# Two Helices on a Lectin-Domain Surface: Side Chains and Their Partners

## The tryptophan and its surroundings

An exposed tryptophan near the C-terminal end of the target is the most distinctive feature of this site. It offers a broad aromatic face, with an aspartate two residues further on and a small, mostly nonpolar pocket close by. The target is a ricin B lectin domain-containing protein from Streptomyces, possibly shown here as a single domain. Domains of this family are best known for binding sugars.

Target sequence: MVNKLGTRLARAAAALAVACGVGVTGATAAHADGGTAYGWQIGHDYIIGSHWSGGCLDDSNDFGLRTYECNQNSVDGGWQRWRVTNWSSGYGQLKNVNTGRCLDWSADFGLRTYDCNTPSFTNGYQKWALEFFTTSYGSTIQVVRNGINAPWNCLDESEYGVRGYPCNDPSKNSGYQSWWVDNAY

The binder is a 67-residue miniprotein with two helices joined by a flexible acidic linker.

Starting binder sequence: VLAELIQLLAEAYFILKQLEAEEEADDSASDSDSDSDSDSRRRRRRMRRRLRRIARSFQWRLRRILA

A model of the two together, with the target as the first chain:
Amino acid sequence: MVNKLGTRLARAAAALAVACGVGVTGATAAHADGGTAYGWQIGHDYIIGSHWSGGCLDDSNDFGLRTYECNQNSVDGGWQRWRVTNWSSGYGQLKNVNTGRCLDWSADFGLRTYDCNTPSFTNGYQKWALEFFTTSYGSTIQVVRNGINAPWNCLDESEYGVRGYPCNDPSKNSGYQSWWVDNAY
Amino acid sequence: VLAELIQLLAEAYFILKQLEAEEEADDSASDSDSDSDSDSRRRRRRMRRRLRRIARSFQWRLRRILA
């Protein structure tokens, strides 16, 4: 049963993944590079979900940065809602609507939420590119890459939790660095 | 609505490929009810928990799109 249903859905998903990849390249992004063409739009709110865990990126004062089960109350309350508050060259600064903190990665502190500030955006710590990646299965997924290149780190989730980890194609194909991004509206 | 449904179907493909890989691992891994490999048991429990969360997330996103 699962194999037959999986095969039918796999074929449909592969065909629609190609269409979806073309469909996410909007007019604003058509004038930028191709990798983040759909991209972040300043002032817009997003839900960021993990293909590895099925959870949504979540920040709270009680639990900190994590993935947690996606649910409408947490989106409406801001815990699973990420606002683009700055933008440059395809990179967005991602502010959590509930906590007011920004997604941040550095070699010294790892992945965290931290006070939103312009120097940390400009220097790469709070810069996040939304990139498309075509998996070995033919699906198009989204990669959330940090702006620090020493080396490039991607939003990553595994049994070790959510973290920044060197971007690599095996992890993108296996779900660890594979995400979906929806308008929260 | 259509663009969101197309994106969701593409992601379902990814999930189903992961399920197929897990079925192959389960079929070839275990020595029936012996349980001396605690890492293997822990990985299977974590995988089942993970797949249940992915399924709930998929259902939740679908309900948002159709609402």
């Amino acid at each position: 049963m699962v194999n037959k249903l999986g095969t039918r859905l796999a074929r449909a998903a592969a065909a629609l993944a190609v269409a979806c990849g073309v469909g996410v390249t909007g007019a604003t992004a058509a004038h930028a590079d191709g990798g983040t063409a759909y991209g972040w739009q300043i002032g817009h709110d997003y839900i960021i979900g993990s293909h590895w865990s099925g959870g949504c990126l979540d920040d709270s004062n009680d639990f900190g940065l994590r993935t947690y089960e996606c649910n409408q109350n947490s989106v409406d309350g801001g815990w699973q809602r990420w606002r683009v508050t700055n933008w440059s060259s395809g990179y967005g600064q991602l502010k959590n609507v509930n906590t007011g903190r920004c997604l941040d990665w550095s070699a010294d502190f790892g992945l965290r939420t931290y006070d939103c500030n312009t120097p940390s955006f400009t220097n790469g710590y709070q810069k996040w590119a939304l990139e498309f990646f075509t998996t070995s299965y033919g699906s198009t997924i989204q990669v959330v890459r940090n702006g620090i290149n020493a080396p490039w780190n991607c939003l990553d989730e595994s049994e070790y939790g959510v973290r920044g980890y060197p971007c690599n194609d095996p992890s993108k194909n296996s779900g660890y660095q594979s995400w979906w991004v929806d308008n929260a509206y | 609505v259509l663009a969101e449904l197309i994106q969701l179907l593409a992601e379902a493909y990814f999930i189903l490929k992961q399920l197929e890989a897990e079925e192959e691992a389960d079929d070839s891994a275990s020595d029936s009810d012996s349980d001396s490999d605690s890492d293997s048991r822990r990985r299977r429990r974590r995988m089942r928990r993970r797949l249940r969360r992915i399924a709930r997330s998929f259902q939740w996103r679908l309900r948002r799109i159709l609402a």

The tryptophan is Trp180 and the aspartate Asp182. In the starting pose, binder Arg61 packs on the first and forms a salt bridge with the second. Binder Trp60 fills the pocket lined by target Ile47, Cys70, Asn71, Gln72 and Val75. Helix 1 lies along the target's N-terminal helix and reaches His51.

Every structure and binding outcome described here is computed by a prediction model; none is measured. Each candidate alters the current lead, and its edits are kept only if it is predicted to bind better.

## The end of helix 2 and the pocket

The opening candidate is Glu20Gln/Arg64Ser. Glu20, on helix 1, has no steady target contact. Arg64, near the end of helix 2, forms a salt bridge with target Asp182 and a hydrogen bond to the backbone of Asn183. The predicted binding outlook is strongly negative, and the starting design stays in the lead. The model finds no reliable placement for the variant. Serine is short and uncharged, so losing the salt bridge probably contributes, though the two edits are not separated.

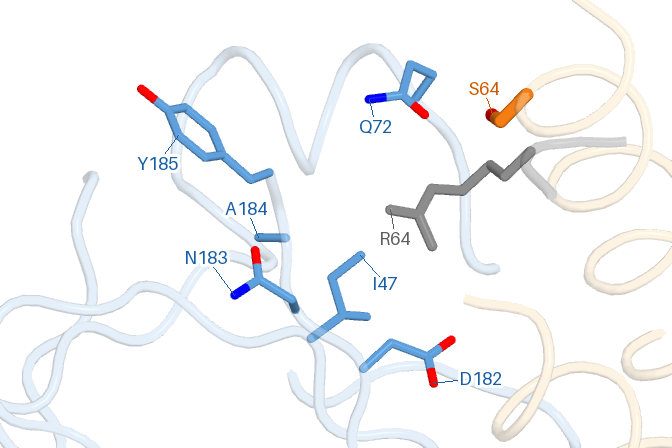
Close-up of Arg64Ser laid onto the earlier design's pose, with the old side chain in gray, the new one in orange and target residues Ile47, Gln72, Asp182, Asn183, Ala184 and Tyr185 in blue. The close-ups each come from a single predicted structure, whose polar contacts are dashed; the text follows the consensus of the predictions, so the two can differ.

The next candidate is Arg53Lys/Trp60Phe, both on helix 2. Arg53 only grazes target Ser53 and Gly54, while Trp60 occupies the pocket. The consequence for predicted complex formation is a gain, and both edits are carried forward. Lys53 keeps the same light contacts. Phe60 gives up Val75 but reaches Trp180, and Arg64 now also packs on Ile47. A smaller aromatic ring may suit the pocket better, although the edits arrive together.

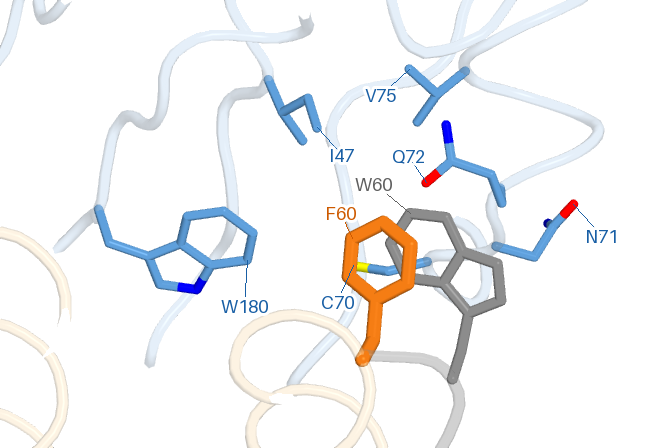
Close-up of Trp60Phe with target residues Ile47, Cys70, Asn71, Gln72, Val75 and Trp180.

Leu9Ile/Phe60Arg follows. Leu9, on helix 1, packs on Ala13 and Ala17 of the target's N-terminal helix; Phe60 sits in the pocket against Ile47, Cys70, Asn71, Gln72 and Trp180. Set against the current lead, the variant is predicted to bind far less well, and neither edit is kept. No dependable pose emerges. Arginine brings a charge into a largely nonpolar pocket, a likely source of trouble, while the share owed to Leu9Ile is unknown.

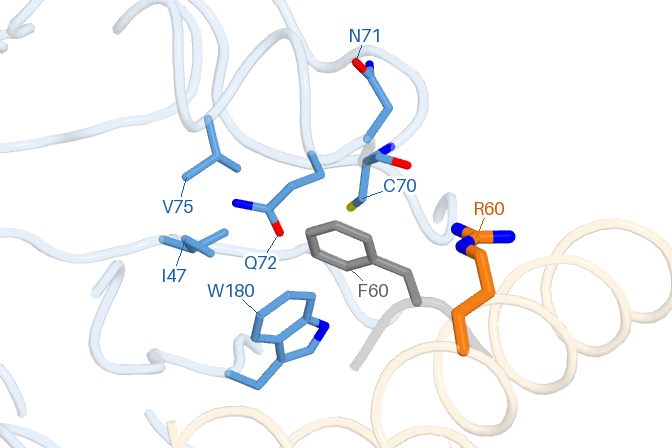
Close-up of Phe60Arg laid onto the earlier design's pose, with target residues Ile47, Cys70, Asn71, Gln72, Val75 and Trp180.

## Phe14 and the start of the loop contacts

Phe14Leu/Arg50Lys touches both helices. Phe14 packs on target His51, Thr135, Ser139, Ile141, Asn173, Gly175 and Ser178. Arg50 packs on Trp52 and hydrogen-bonds to its backbone. The predicted outlook is negative, by a plain margin, and the lead is unchanged. The pose shifts: Leu14 retains Ser139 and adds Tyr137 but loses the rest, and Lys50 keeps the packing without the hydrogen bond. Leucine lacks the aromatic ring that covers so much surface here, which may explain part of the loss.

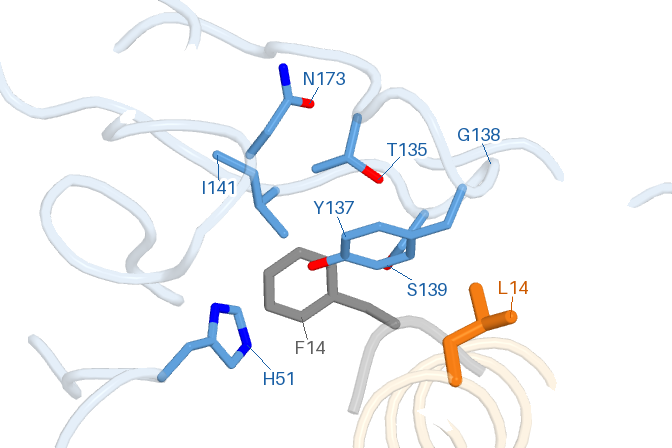
Close-up of Phe14Leu with target residues His51, Thr135, Tyr137, Gly138, Ser139, Ile141 and Asn173.

## The C-terminal strand and the pocket beside it

Arg64Asn is a single edit. In the current lead, Arg64 packs on target Ile47 and Ala184, hydrogen-bonds to Gln72, and reaches the backbone of Asn183, Ala184 and Tyr185. The consequence for predicted complex formation is a large loss, and Arg64 is retained. Asn64 holds only the bond to the backbone of Asn183. New contacts elsewhere, including Glu4 with Tyr185, do not compensate. Asparagine is shorter and uncharged, so it probably cannot replace arginine's many contacts.

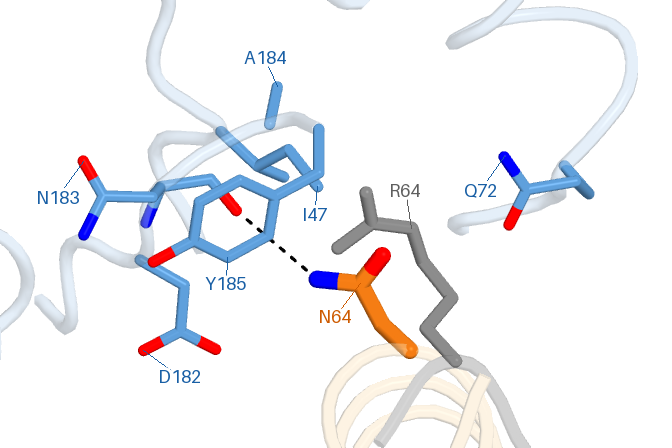
Close-up of Arg64Asn with target residues Ile47, Gln72, Asp182, Asn183, Ala184 and Tyr185.

Phe60Asn, also alone, replaces the aromatic ring in the pocket formed by Ile47, Cys70, Asn71, Gln72 and Trp180. Compared with the current lead, its predicted binding is far inferior, and Phe60 remains. The model no longer commits to a pose. A small polar side chain probably fills this pocket poorly and gives up the nonpolar contact that phenylalanine provides.

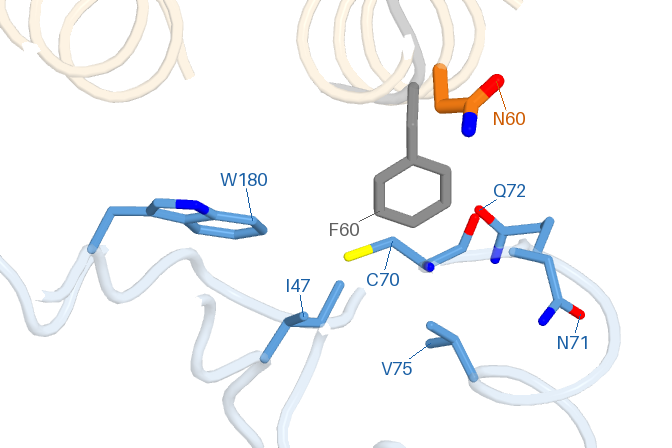
Close-up of Phe60Asn laid onto the earlier design's pose, with target residues Ile47, Cys70, Asn71, Gln72, Val75 and Trp180.

Phe60Lys tests the same position with a long, positively charged chain, again as the only edit. The predicted outlook is strongly negative, and the lead stands. Here too the complex has no trustworthy arrangement. Lysine has length but no ring, and its charge is likely to sit badly among the pocket's nonpolar surfaces.

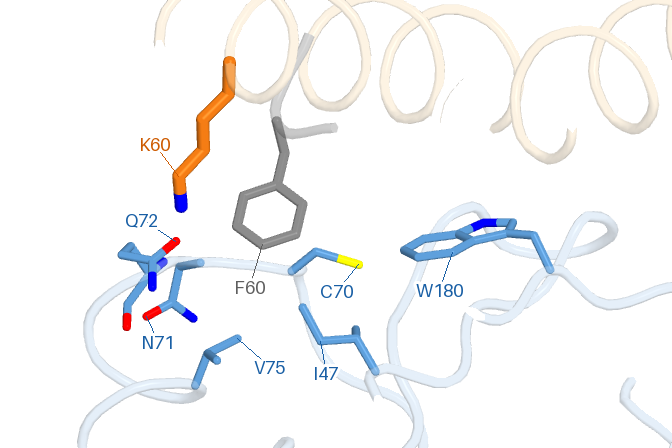
Close-up of Phe60Lys laid onto the earlier design's pose, with target residues Ile47, Cys70, Asn71, Gln72, Val75 and Trp180.

## Around Trp180 and His51

Tyr13Trp/Arg61Glu pairs a helix 1 edit with one on helix 2. Tyr13 makes slight contact with target Tyr137; Arg61 packs on Trp180 and forms the salt bridge with Asp182. The consequence for predicted complex formation is a large loss, and both edits are dropped. The variant has no convincing pose. Glutamate places a negative charge where Asp182 already supplies one, so repulsion is a reasonable suspect, but Tyr13Trp is not ruled out.

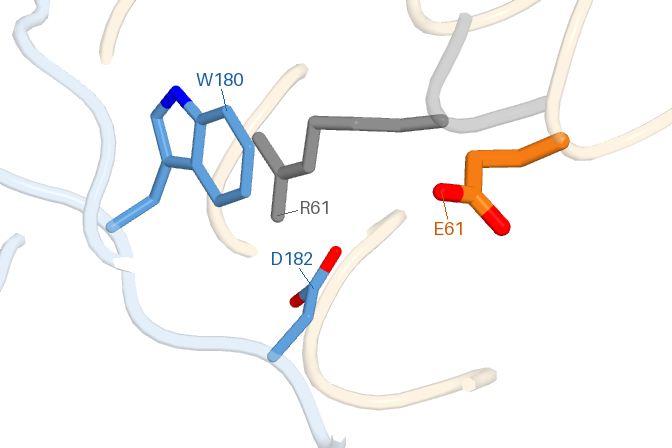
Close-up of Arg61Glu laid onto the earlier design's pose, with target residues Trp180 and Asp182.

Glu11Asp is a single, conservative edit on helix 1. Glu11 makes only marginal contact with target His51 and Trp180. Set against the current lead, the variant is predicted to bind far better, and Asp11 is carried forward. It packs on His51 and no longer touches Trp180. The shorter acid may fit more neatly against the histidine, yet this modest change in contacts does not account for so large a gain.

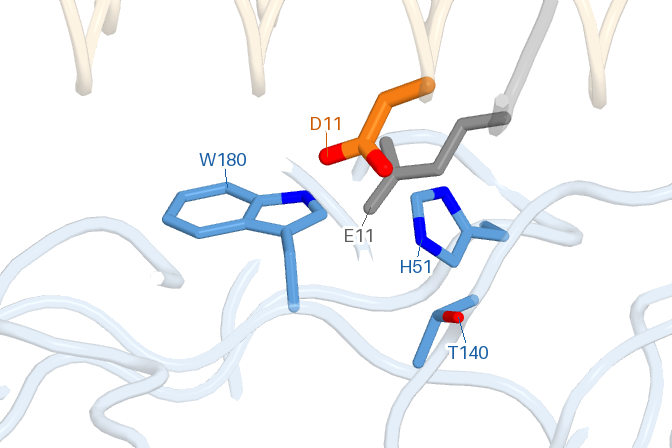
Close-up of Glu11Asp with target residues His51, Thr140 and Trp180.

## Helix 2's arginines and helix 1's opposite face

Arg56Phe/Arg64Gln removes two positive charges from helix 2. Arg56 packs on target Glu69 and forms a salt bridge with it. Arg64 packs on Ile47 and Ala184 and hydrogen-bonds to Gln72 and to the backbone of Asn183 and Ala184. The predicted outlook is strongly negative, and the lead is unchanged. No stable placement is found. Losing the charge opposite Glu69 is a plausible cost, but the effects of the two edits cannot be divided.

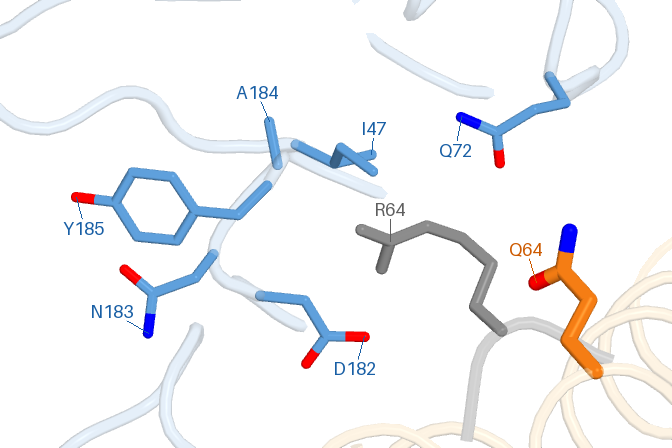
Close-up of Arg64Gln laid onto the earlier design's pose, with target residues Ile47, Gln72, Asp182, Asn183, Ala184 and Tyr185.

Tyr13Ile/Phe14His changes neighbors on helix 1. Tyr13 lightly touches target Tyr137 and Ser139; Phe14 packs on His51, Thr135, Tyr137, Ile141, Asn173, Gly175 and Ser178. The consequence for predicted complex formation is a loss, plain rather than large, and neither edit is kept. His14 gains hydrogen bonds to Tyr137 and Ser178 but gives up Thr135, Asn173 and Gly175. The more polar ring probably buys its new bonds at the expense of nonpolar cover.

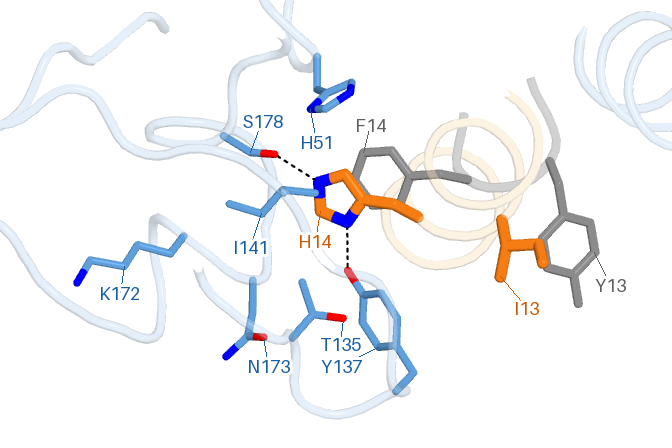
Close-up of Phe14His and Tyr13Ile with target residues His51, Thr135, Tyr137, Ile141, Lys172, Asn173 and Ser178.

Ala21Lys/Arg64Val comes next. Ala21, on helix 1, merely brushes target Tyr137, whereas Arg64 holds its network around Ile47, Gln72, Asn183 and Ala184. Against the current lead, predicted binding is far inferior, and the lead remains. Lys21 makes the same faint contact as alanine. Val64 keeps only the packing on Ile47; its side chain cannot form hydrogen bonds, which likely accounts for much of the damage.

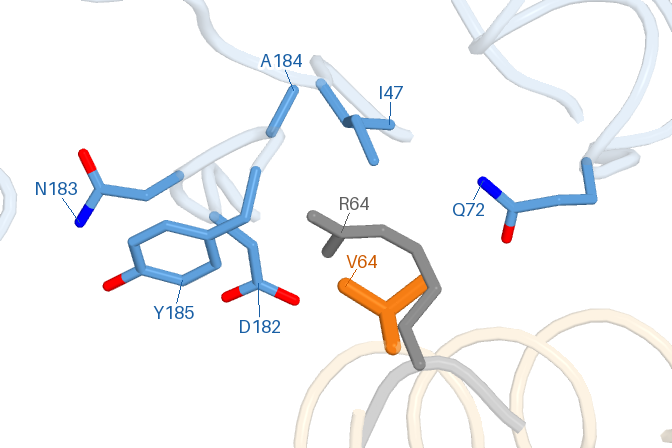
Close-up of Arg64Val with target residues Ile47, Gln72, Asp182, Asn183, Ala184 and Tyr185.

Asp11Gln/Arg64Thr again edits both helices. Asp11 packs on target His51, and Arg64 holds the same network as before. The predicted outlook is strongly negative, and both original residues stay. Gln11 still packs on His51, but Thr64 just grazes Gln72. The pose moves, and Phe14 loses Thr135, Tyr137 and Ile141. Threonine is probably too short to do arginine's work, while the effect of Asp11Gln remains unresolved.

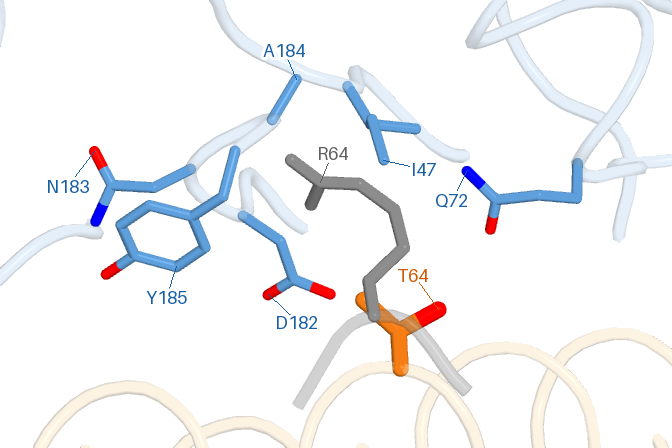
Close-up of Arg64Thr with target residues Ile47, Gln72, Asp182, Asn183, Ala184 and Tyr185.

## The pocket and the N-terminal helix

Leu9Ile/Phe60Trp returns the starting design's tryptophan to the pocket. Leu9 has no steady target contact in the current lead; Phe60 packs on target Ile47, Cys70, Asn71, Gln72, Val75 and Trp180. The consequence for predicted complex formation is a large loss, and the lead holds. Ile9 now packs on Ala17, but Trp60 loses Gln72 and Trp180 as the pose shifts. The bulkier ring may fit less well, though the pairing leaves this uncertain.

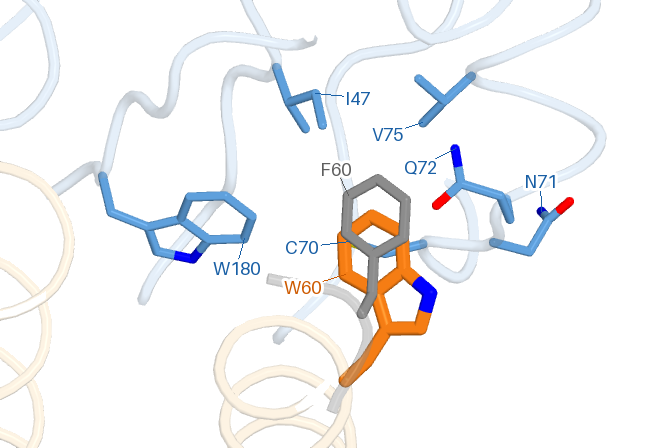
Close-up of Phe60Trp with target residues Ile47, Cys70, Asn71, Gln72, Val75 and Trp180.

Leu16Phe/Phe60Trp places the same pocket edit beside a different helix 1 change. Leu16 packs on target Ala10, and Phe60 fills the pocket as before. Set against the current lead, the variant is predicted to bind far less well, and neither edit advances. Phe16 adds Gly6 to its contact with Ala10, while Trp60 again lacks Gln72 and Trp180. Excess bulk in the pocket remains a possible reason, not an isolated one.

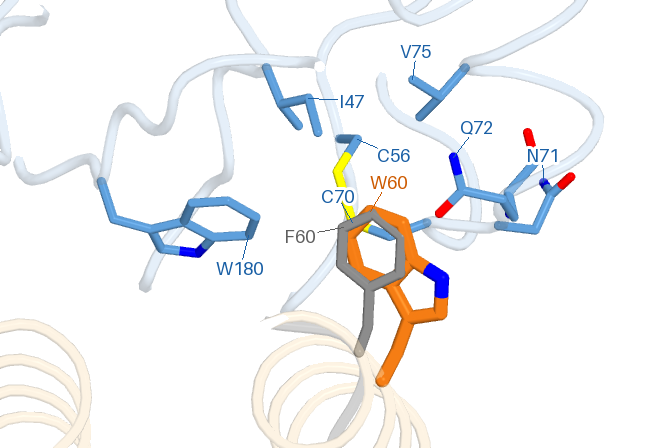
Close-up of Phe60Trp with target residues Ile47, Cys56, Cys70, Asn71, Gln72, Val75 and Trp180.

Lys53Ile/Phe60Ser alters two helix 2 positions. Lys53 packs on target Gly54; Phe60 contacts all six pocket residues. The predicted outlook is strongly negative, and the lead does not change. The model offers no credible pose. Serine is small and polar and probably leaves the pocket largely unfilled; what Lys53Ile adds cannot be told.

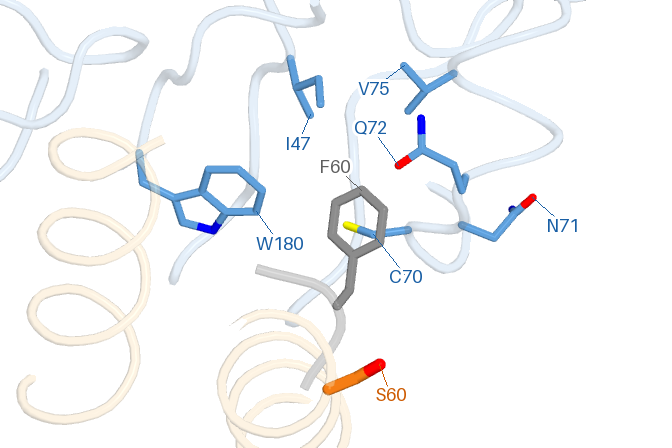
Close-up of Phe60Ser laid onto the earlier design's pose, with target residues Ile47, Cys70, Asn71, Gln72, Val75 and Trp180.

## The loop from His51 to Gly54

Arg46Lys/Ile54His edits helix 2 nearer its start. Arg46 has no steady target contact, and Ile54 packs on target Ser53 and Gly54. The consequence for predicted complex formation is a gain, and both edits are carried forward. Lys46 likewise touches nothing steadily. His54 packs on His51, Trp52, Ser53 and Gly54 and hydrogen-bonds to the backbone of His51 and Trp52. A polar aromatic side chain can both pack and hydrogen-bond, which probably helps, although the whole pose also shifts.

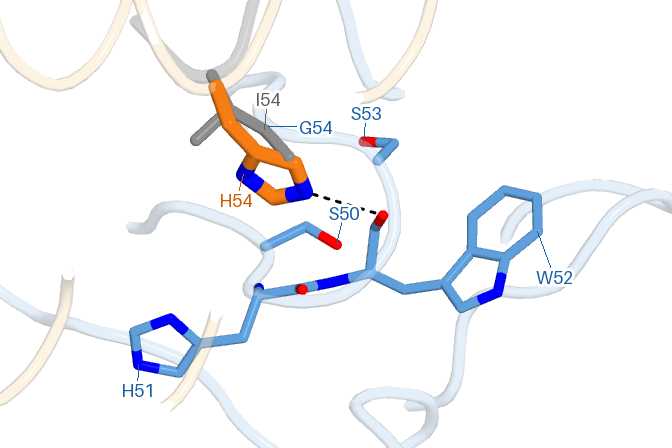
Close-up of Ile54His with target residues Ser50, His51, Trp52, Ser53 and Gly54.

Leu9Phe/His54Ser revisits this loop. Leu9 packs on the target's Leu16, and His54 holds the contacts just described. Against the current lead, predicted binding is inferior, by a plain margin, and the lead stays. Phe9 packs on Ala13 instead, while Ser54 barely meets Gly54. Serine is too small to match histidine's packing, a likely part of the loss, but Leu9Phe may share the blame.

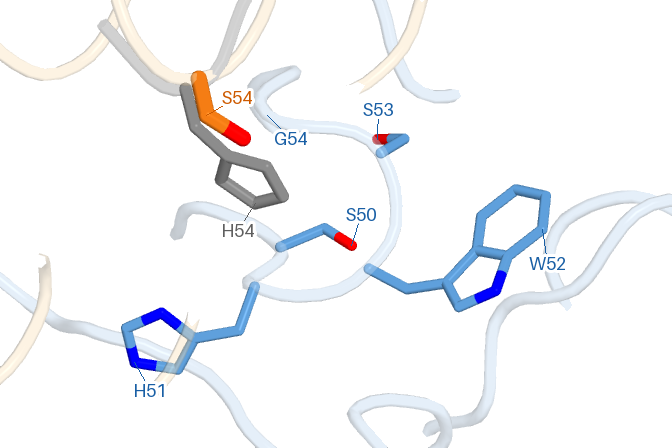
Close-up of His54Ser with target residues Ser50, His51, Trp52, Ser53 and Gly54.

## The assembled interface

The best design overall is therefore the one carrying Glu11Asp, Arg46Lys, Arg53Lys, Ile54His and Trp60Phe. Its predicted binding is far better than that of the starting design, and its modelled interface is confident.

Final binder sequence: VLAELIQLLADAYFILKQLEAEEEADDSASDSDSDSDSDSRRRRRKMRRRLRKHARSFQFRLRRILA

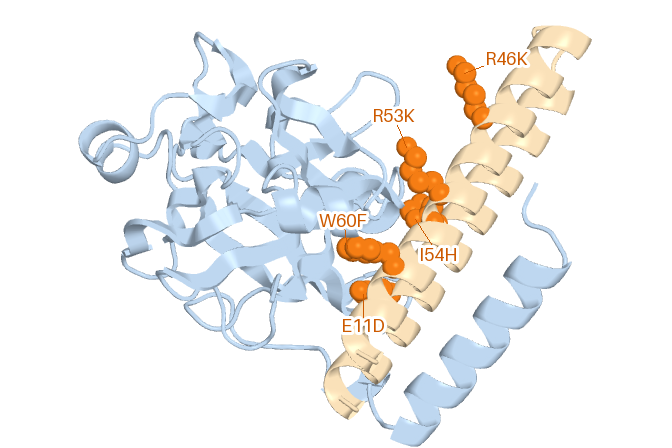
The whole final complex, with the target in pale blue, the binder in pale orange and the side chains that differ from the start as orange spheres.

## What this target wants from a binder

The predictions favor a compact aromatic residue at binder position 60, facing Ile47, Cys70, Asn71, Gln72, Val75 and Trp180. Phenylalanine is the best residue tried. Asparagine and lysine fail badly on their own, and arginine and serine do so in company. Tryptophan also trails, but always with another edit present.

At position 64 they favor arginine, which joins Ile47, Gln72 and the backbone of the C-terminal strand. Asparagine alone is far worse; serine, glutamine, valine and threonine fare no better in pairs. Arg61 and Arg56 look worth keeping opposite Asp182 and Glu69, though each is tested only alongside another change.

On helix 1, aspartate is favored over glutamate at position 11, near His51, for reasons the contacts leave mostly open. Phenylalanine is favored at position 14, where leucine and histidine both lose ground in paired edits. At position 54, histidine suits the His51 to Gly54 loop better than isoleucine or serine, again judged from pairs. Leu9 and Leu16 are best left alone until their replacements are tested singly.

The predictions thus advise against putting charge or small polar groups in the pocket, shortening Arg64, or placing negative charge beside Asp182.